Interviewer: The target is a KTSC domain-containing protein from Brevundimonas.

Target sequence: MPSSVIRGFSYDEPKRRLRITFVSGDVYDYLDVPPMIFDGLRVAQSKGGFFASHIRERFTFERVSIALP

Starting nanobody, numbered sequentially: QVQLQESGGGLVQAGGSLRLTCALSERNVRIDIMGWFRQPPGKEREFVASLSWTDGIAHYTDSVKGRFTISRDNAENTLYLQMNSLKTEDTAVYYCAALVRSRSDKNKLSEYWGQGTQVTVSS

Computed backbone of the complex, before any changes:
Amino acid sequence: MPSSVIRGFSYDEPKRRLRITFVSGDVYDYLDVPPMIFDGLRVAQSKGGFFASHIRERFTFERVSIALP
Amino acid sequence: QVQLQESGGGLVQAGGSLRLTCALSERNVRIDIMGWFRQPPGKEREFVASLSWTDGIAHYTDSVKGRFTISRDNAENTLYLQMNSLKTEDTAVYYCAALVRSRSDKNKLSEYWGQGTQVTVSS
């Protein structure tokens, strides 16, 4: 199975909410994410690798509903 | 109370090496992630390297990969940063950071930061 690749991400620091968009089109909000984690993700050589080892299954998350046409 | 103490900083010539140590004061804590950040003179603090405590996987910022190695001693709750081939651009205050997970509330993570240790690389 090919690994998920991150298409993009954004961070709302006051809310500590990390939004990740995957190449699949899935969007997740990770909650209560410390700024230090975002700082690492922003500069990591492998965004997907950083996600797998430092974010996935470590923070609560919500699937973001994206309206379809 | 969890405290982080860095050591190993100092003055070194370009091309030289230093080894930073970060000791976590509590022995029976659940460490999730530990890492190193640095603040160059007049600049914002930036990520250097991190290590997942559960699977041992490390990540590095581009500018240090191949030169710096992050490692740990699980028995001593100690994090290391081996810094080789140092450049003047590596001059900064280096901070240790830890994310510690609550034993009673698995959703609670606590952040801890060290006081920092100065690394100065002269040409």

Any effect on binding discussed here, like every structure, is computed rather than measured.

The first mutant changes S to H at position 52, in CDR2. What happens?

Designer: It is far inferior by the score. The binder's S52 hydrogen-bonds to target R58, whereas with histidine no reliable pose emerges. The ring may be too bulky for a spot that suits a small residue.

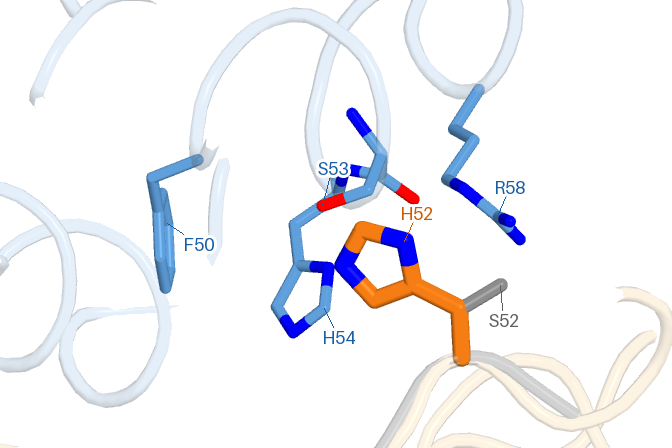
S to H at position 52, overlaid on the earlier pose near F50, S53, H54 and R58, with the old side chain gray, the new one orange and target residues blue. Each close-up shows one of several predicted models, with close polar atoms joined by dashes; only those that persist from model to model count as bonds in the text.

Interviewer: What about N to G at position 107, in CDR3?

Designer: That is predicted to be neutral. The asparagine only grazes target T60 and glycine makes no lasting contact, so there seems little to lose. The starting design remains the current lead.

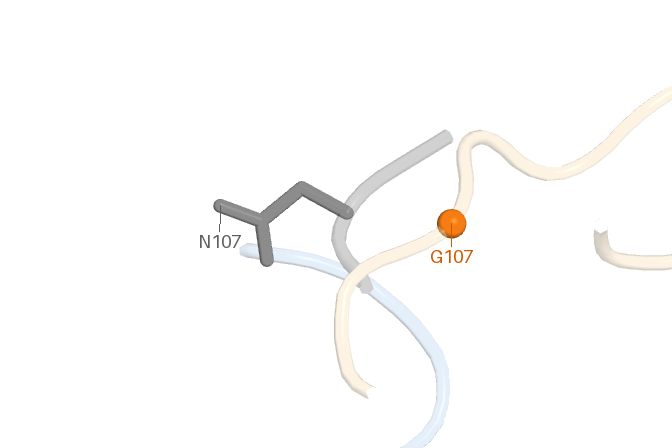
N to G at position 107, with the old binder overlaid on the new pose and no target residue close enough to show.

Interviewer: And D to K at position 32, in CDR1?

Designer: It is expected to reduce affinity. The aspartate forms a salt bridge with target R58, and lysine puts a positive charge beside that arginine, which probably repels it. The binder's R101 also loses its hydrogen bond to the R58 backbone.

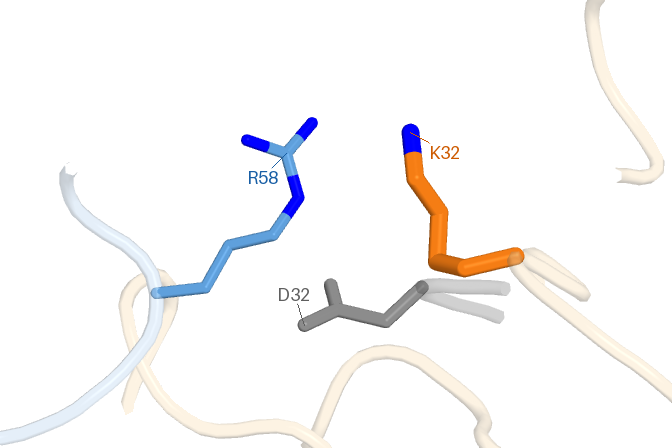
D to K at position 32, with target R58.

Interviewer: Next door, how does I to R at position 33 fare?

Designer: This mutant is expected to be a weaker binder. Isoleucine rests against target H54 and R58, while the arginine version cannot be placed with confidence. A long, positive side chain is plausibly a poor substitute for compact nonpolar packing there.

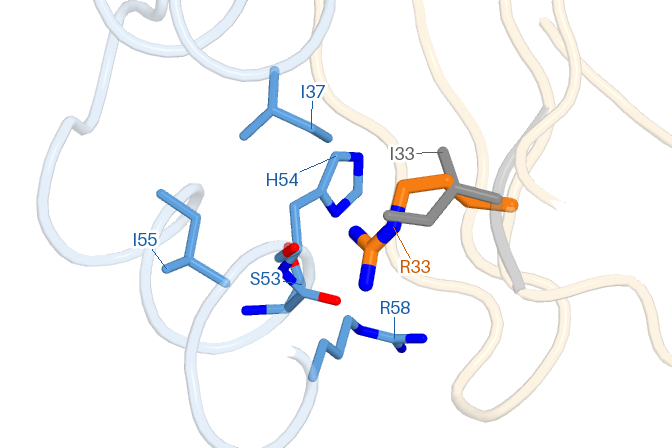
I to R at position 33, overlaid on the earlier pose near target I37, S53, H54, I55 and R58.

Interviewer: Suppose I to L at position 57 is paired with E to I at position 111.

Designer: The pair is about level by the score, though the pose changes. The binder's I57 lies against target S53, whereas L57 just brushes R42. In CDR3, E111 gives up a salt bridge with target R16 and contact with P34, and I111 meets H54 instead. With the whole binder shifted, neither edit can be judged alone, and neither is kept.

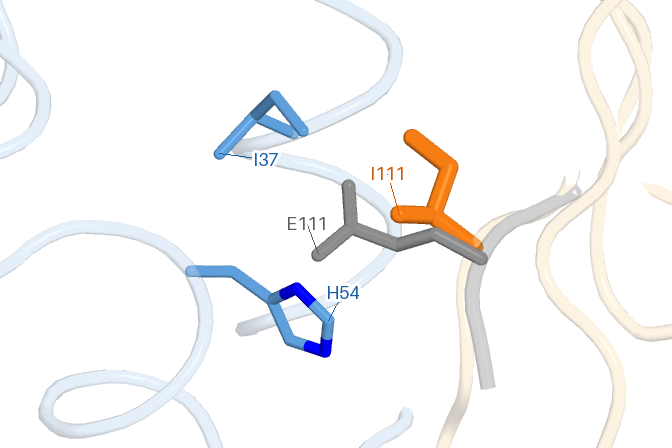
E to I at position 111 near target I37 and H54, with the old binder overlaid on the new pose.

Interviewer: What does I to T at position 33 do?

Designer: It is predicted to be strongly deleterious. The isoleucine's packing against target H54 and R58 gives way to an uncertain pose. Threonine keeps the branching but is shorter and more polar. Taken with the arginine result, this suggests the site needs nonpolar bulk.

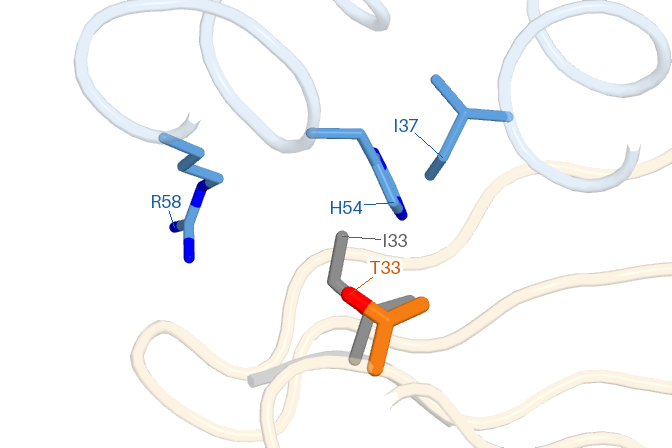
I to T at position 33, with target I37, H54 and R58.

Interviewer: Take D to V at position 32 together with I to T at position 57.

Designer: The modelled interface deteriorates, and no dependable pose is found. Valine cannot form the salt bridge to target R58, and threonine offers less nonpolar surface to target S53. Either could be responsible.

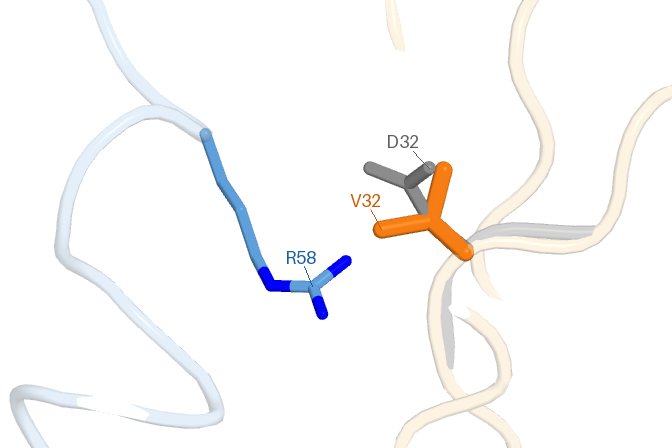
D to V at position 32, overlaid on the earlier pose beside target R58.

Interviewer: And S to W at position 50, in CDR2?

Designer: That is inferior by the score. The serine hydrogen-bonds to target H54, and with tryptophan the placement becomes unreliable. The large ring probably cannot fit where the small hydroxyl sits.

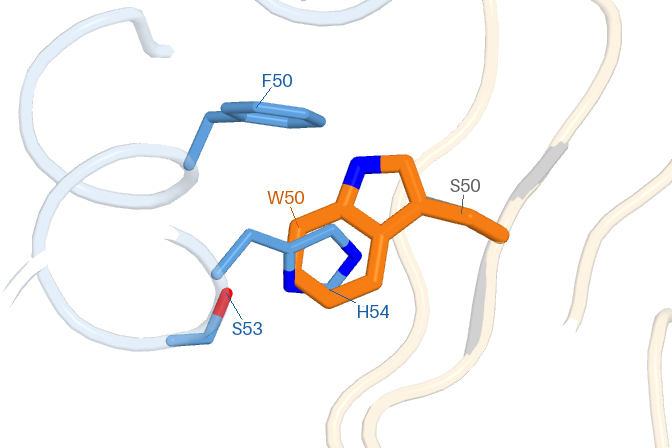
S to W at position 50, overlaid on the earlier pose near target F50, S53 and H54.

Interviewer: How about S to L at position 52 with L to I at position 99?

Designer: Together they are expected to reduce affinity, and the pose is again uncertain. Leucine at 52 cannot hydrogen-bond to target R58 and adds bulk. In CDR3, L99 covers the target's nonpolar P34, M36 and I37, which isoleucine might fit differently. The two effects cannot be separated.

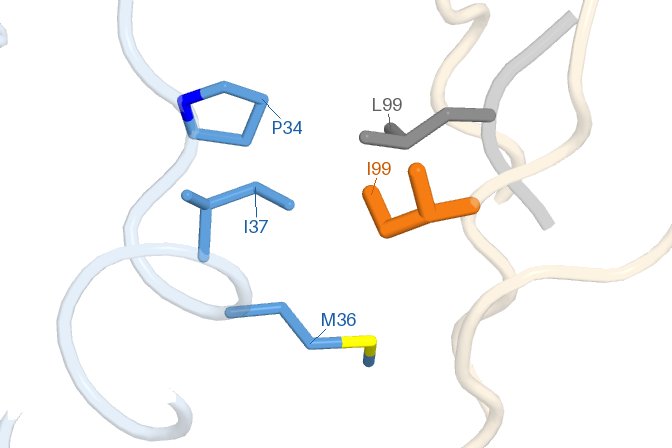
L to I at position 99, with target P34, M36 and I37.

Interviewer: What comes of T to S at position 54, in CDR2?

Designer: The modelled interface improves, and this mutant becomes the current lead. The binder's threonine hydrogen-bonds to target R58, while serine makes only glancing contact with it. The contacts do not explain the gain, but that hydrogen bond appears dispensable.

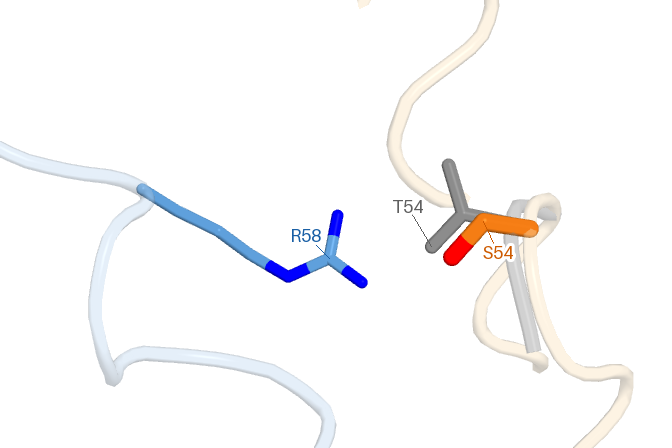
T to S at position 54, with target R58.

Interviewer: On that background, what about I to V at position 57?

Designer: It is predicted to be neutral and is not carried forward. Valine lies against target S53 just as isoleucine does, so the extra carbon seems to contribute little.

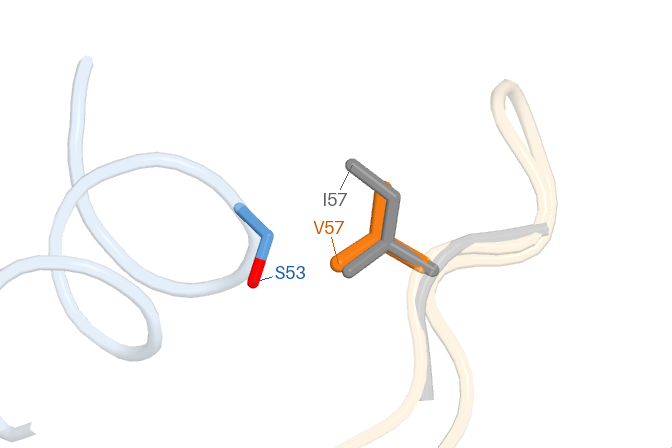
I to V at position 57, with target S53.

Interviewer: And L to P at position 51?

Designer: This is expected to be a much weaker binder, with no trustworthy pose. The leucine hardly touches target H54, so lost contact is an unlikely cause. Proline restricts the backbone and removes its amide hydrogen, which may distort the start of CDR2 and displace the binder's S50 and S52.

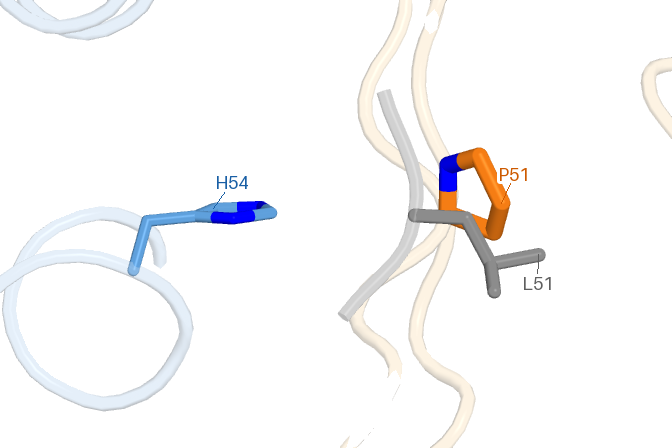
L to P at position 51, with target H54.

Interviewer: Now consider D to E at position 32 with S to A at position 52.

Designer: The pair is expected to enhance affinity, and both edits join the current lead. Glutamate keeps the salt bridge to target R58, though not the backbone hydrogen bond that D32 makes in the preceding lead. Alanine trades the serine's hydrogen bond to R58 for packing against target S53. The binder's R101 also stops packing against R58, and its E111 against P34. Neither edit can take the credit alone, but the result fits a preference for an acid at 32 and a small residue at 52.

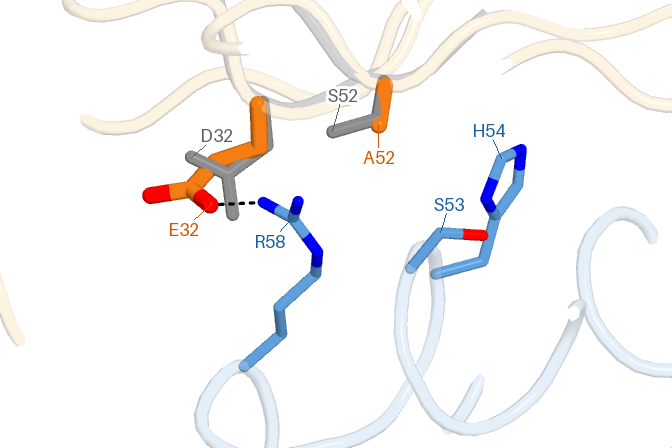
D to E at position 32 and S to A at position 52, with target S53, H54 and R58.

Interviewer: What does N to A at position 107 change?

Designer: The modelled interface is essentially unchanged, so asparagine stays. Neither side chain holds a persistent contact with the target here, which agrees with the glycine result.

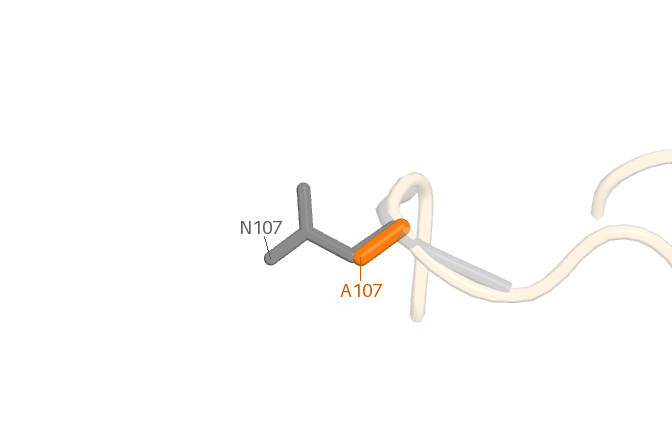
N to A at position 107, with no target residue close enough to show.

Interviewer: How does S to V at position 50 fare alongside L to I at position 99?

Designer: It is far inferior by the score. Valine replaces the hydrogen bond to target H54 with packing against target F50. The binder also loses hydrogen bonds from its H59 to target S53 and from its K65 to target Q45. I99 still covers target P34, M36 and I37, so I suspect position 50, although L to I is never tested alone.

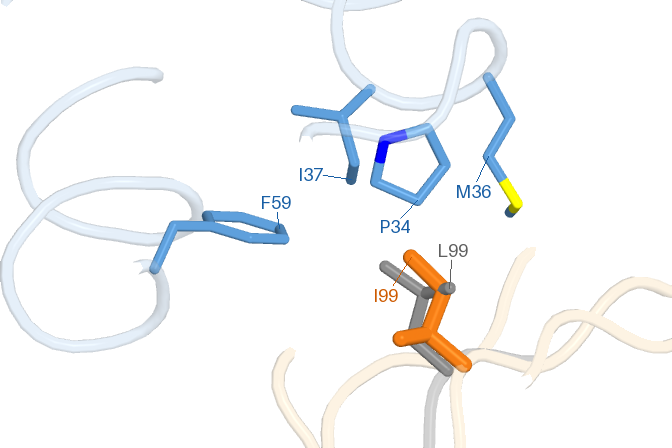
L to I at position 99, with target P34, M36, I37 and F59.

Interviewer: What if I to V at position 57 is made in the current lead, with its E32 and A52?

Designer: Once again it is predicted to be neutral, and isoleucine stays. Both side chains rest on target S53, so the neighbouring alanine does not seem to alter this tolerance.

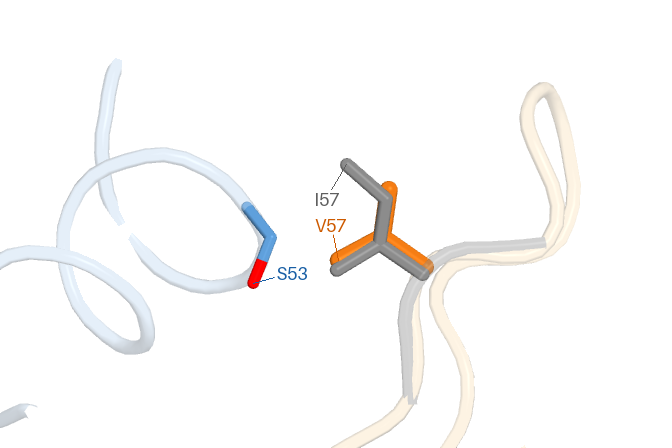
I to V at position 57, beside target S53.

Interviewer: And S to N at position 50?

Designer: That is expected to reduce affinity sharply. The serine's hydrogen bond to target H54 gives way to an unresolved pose. Asparagine can hydrogen-bond too, so polarity alone seems insufficient. Tryptophan, valine and asparagine are all larger than serine, which points to a tight space.

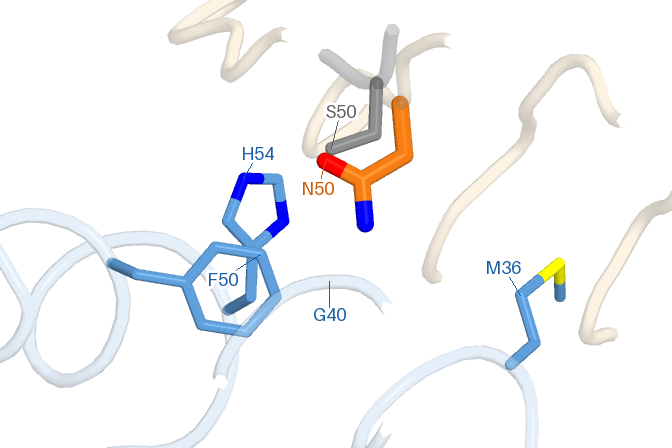
S to N at position 50, with target M36, G40, F50 and H54.

Interviewer: What about R to G at position 30, in CDR1?

Designer: It is predicted to be beneficial and is kept. Neither residue has a stable contact with the target, although the binder's N107 now packs against target T60. The effect is presumably indirect, perhaps through a more flexible loop or less positive charge, but the contacts do not settle it.

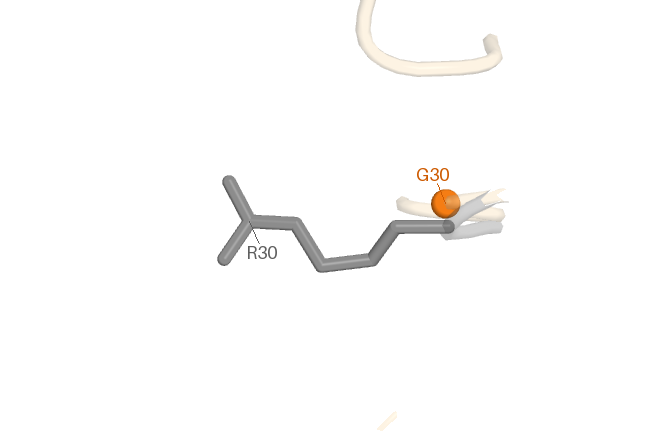
R to G at position 30, with no target residue close enough to show.

Interviewer: Which design comes out best overall?

Designer: That last mutant, carrying G30, E32, A52 and S54. It is far superior to the start by the score, although its predicted interface is only moderately confident.

Final sequence: QVQLQESGGGLVQAGGSLRLTCALSERNVGIEIMGWFRQPPGKEREFVASLAWSDGIAHYTDSVKGRFTISRDNAENTLYLQMNSLKTEDTAVYYCAALVRSRSDKNKLSEYWGQGTQVTVSS

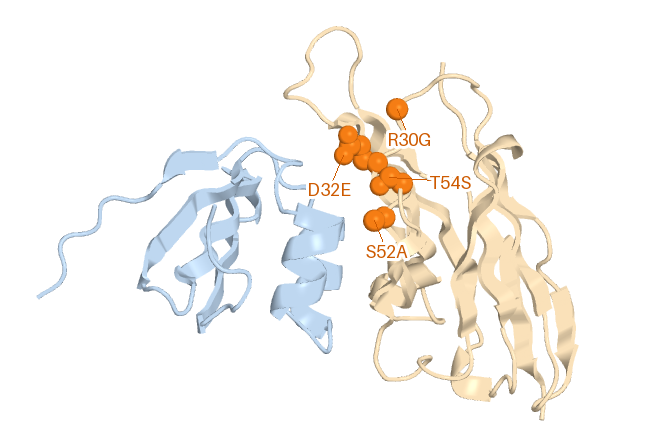
The final complex, with the target pale blue, the binder pale orange and the side chains that differ from the start as orange spheres.

Interviewer: So what does this target want from a binder?

Designer: Around target H54 and R58, the predictions favor an acid at binder position 32, nonpolar isoleucine at 33, serine at 50, and small residues at 52 and 54. Glycine is favored over arginine at 30, while 57 accepts isoleucine or valine and 107 tolerates trimming.

In the model, the binder's F37, A97, L99 and W113 cover target M36, and its F47 lies on D39, G40 and V43. Its H59, K65, R101 and E111 make polar links to target S53, Q45, R58 and R16, respectively. None of these binder residues is changed alone, so their importance is inferred from contacts.

The predictions argue against a positive charge at 32, a polar or charged residue at 33, proline at 51, and added bulk at 50 or 52.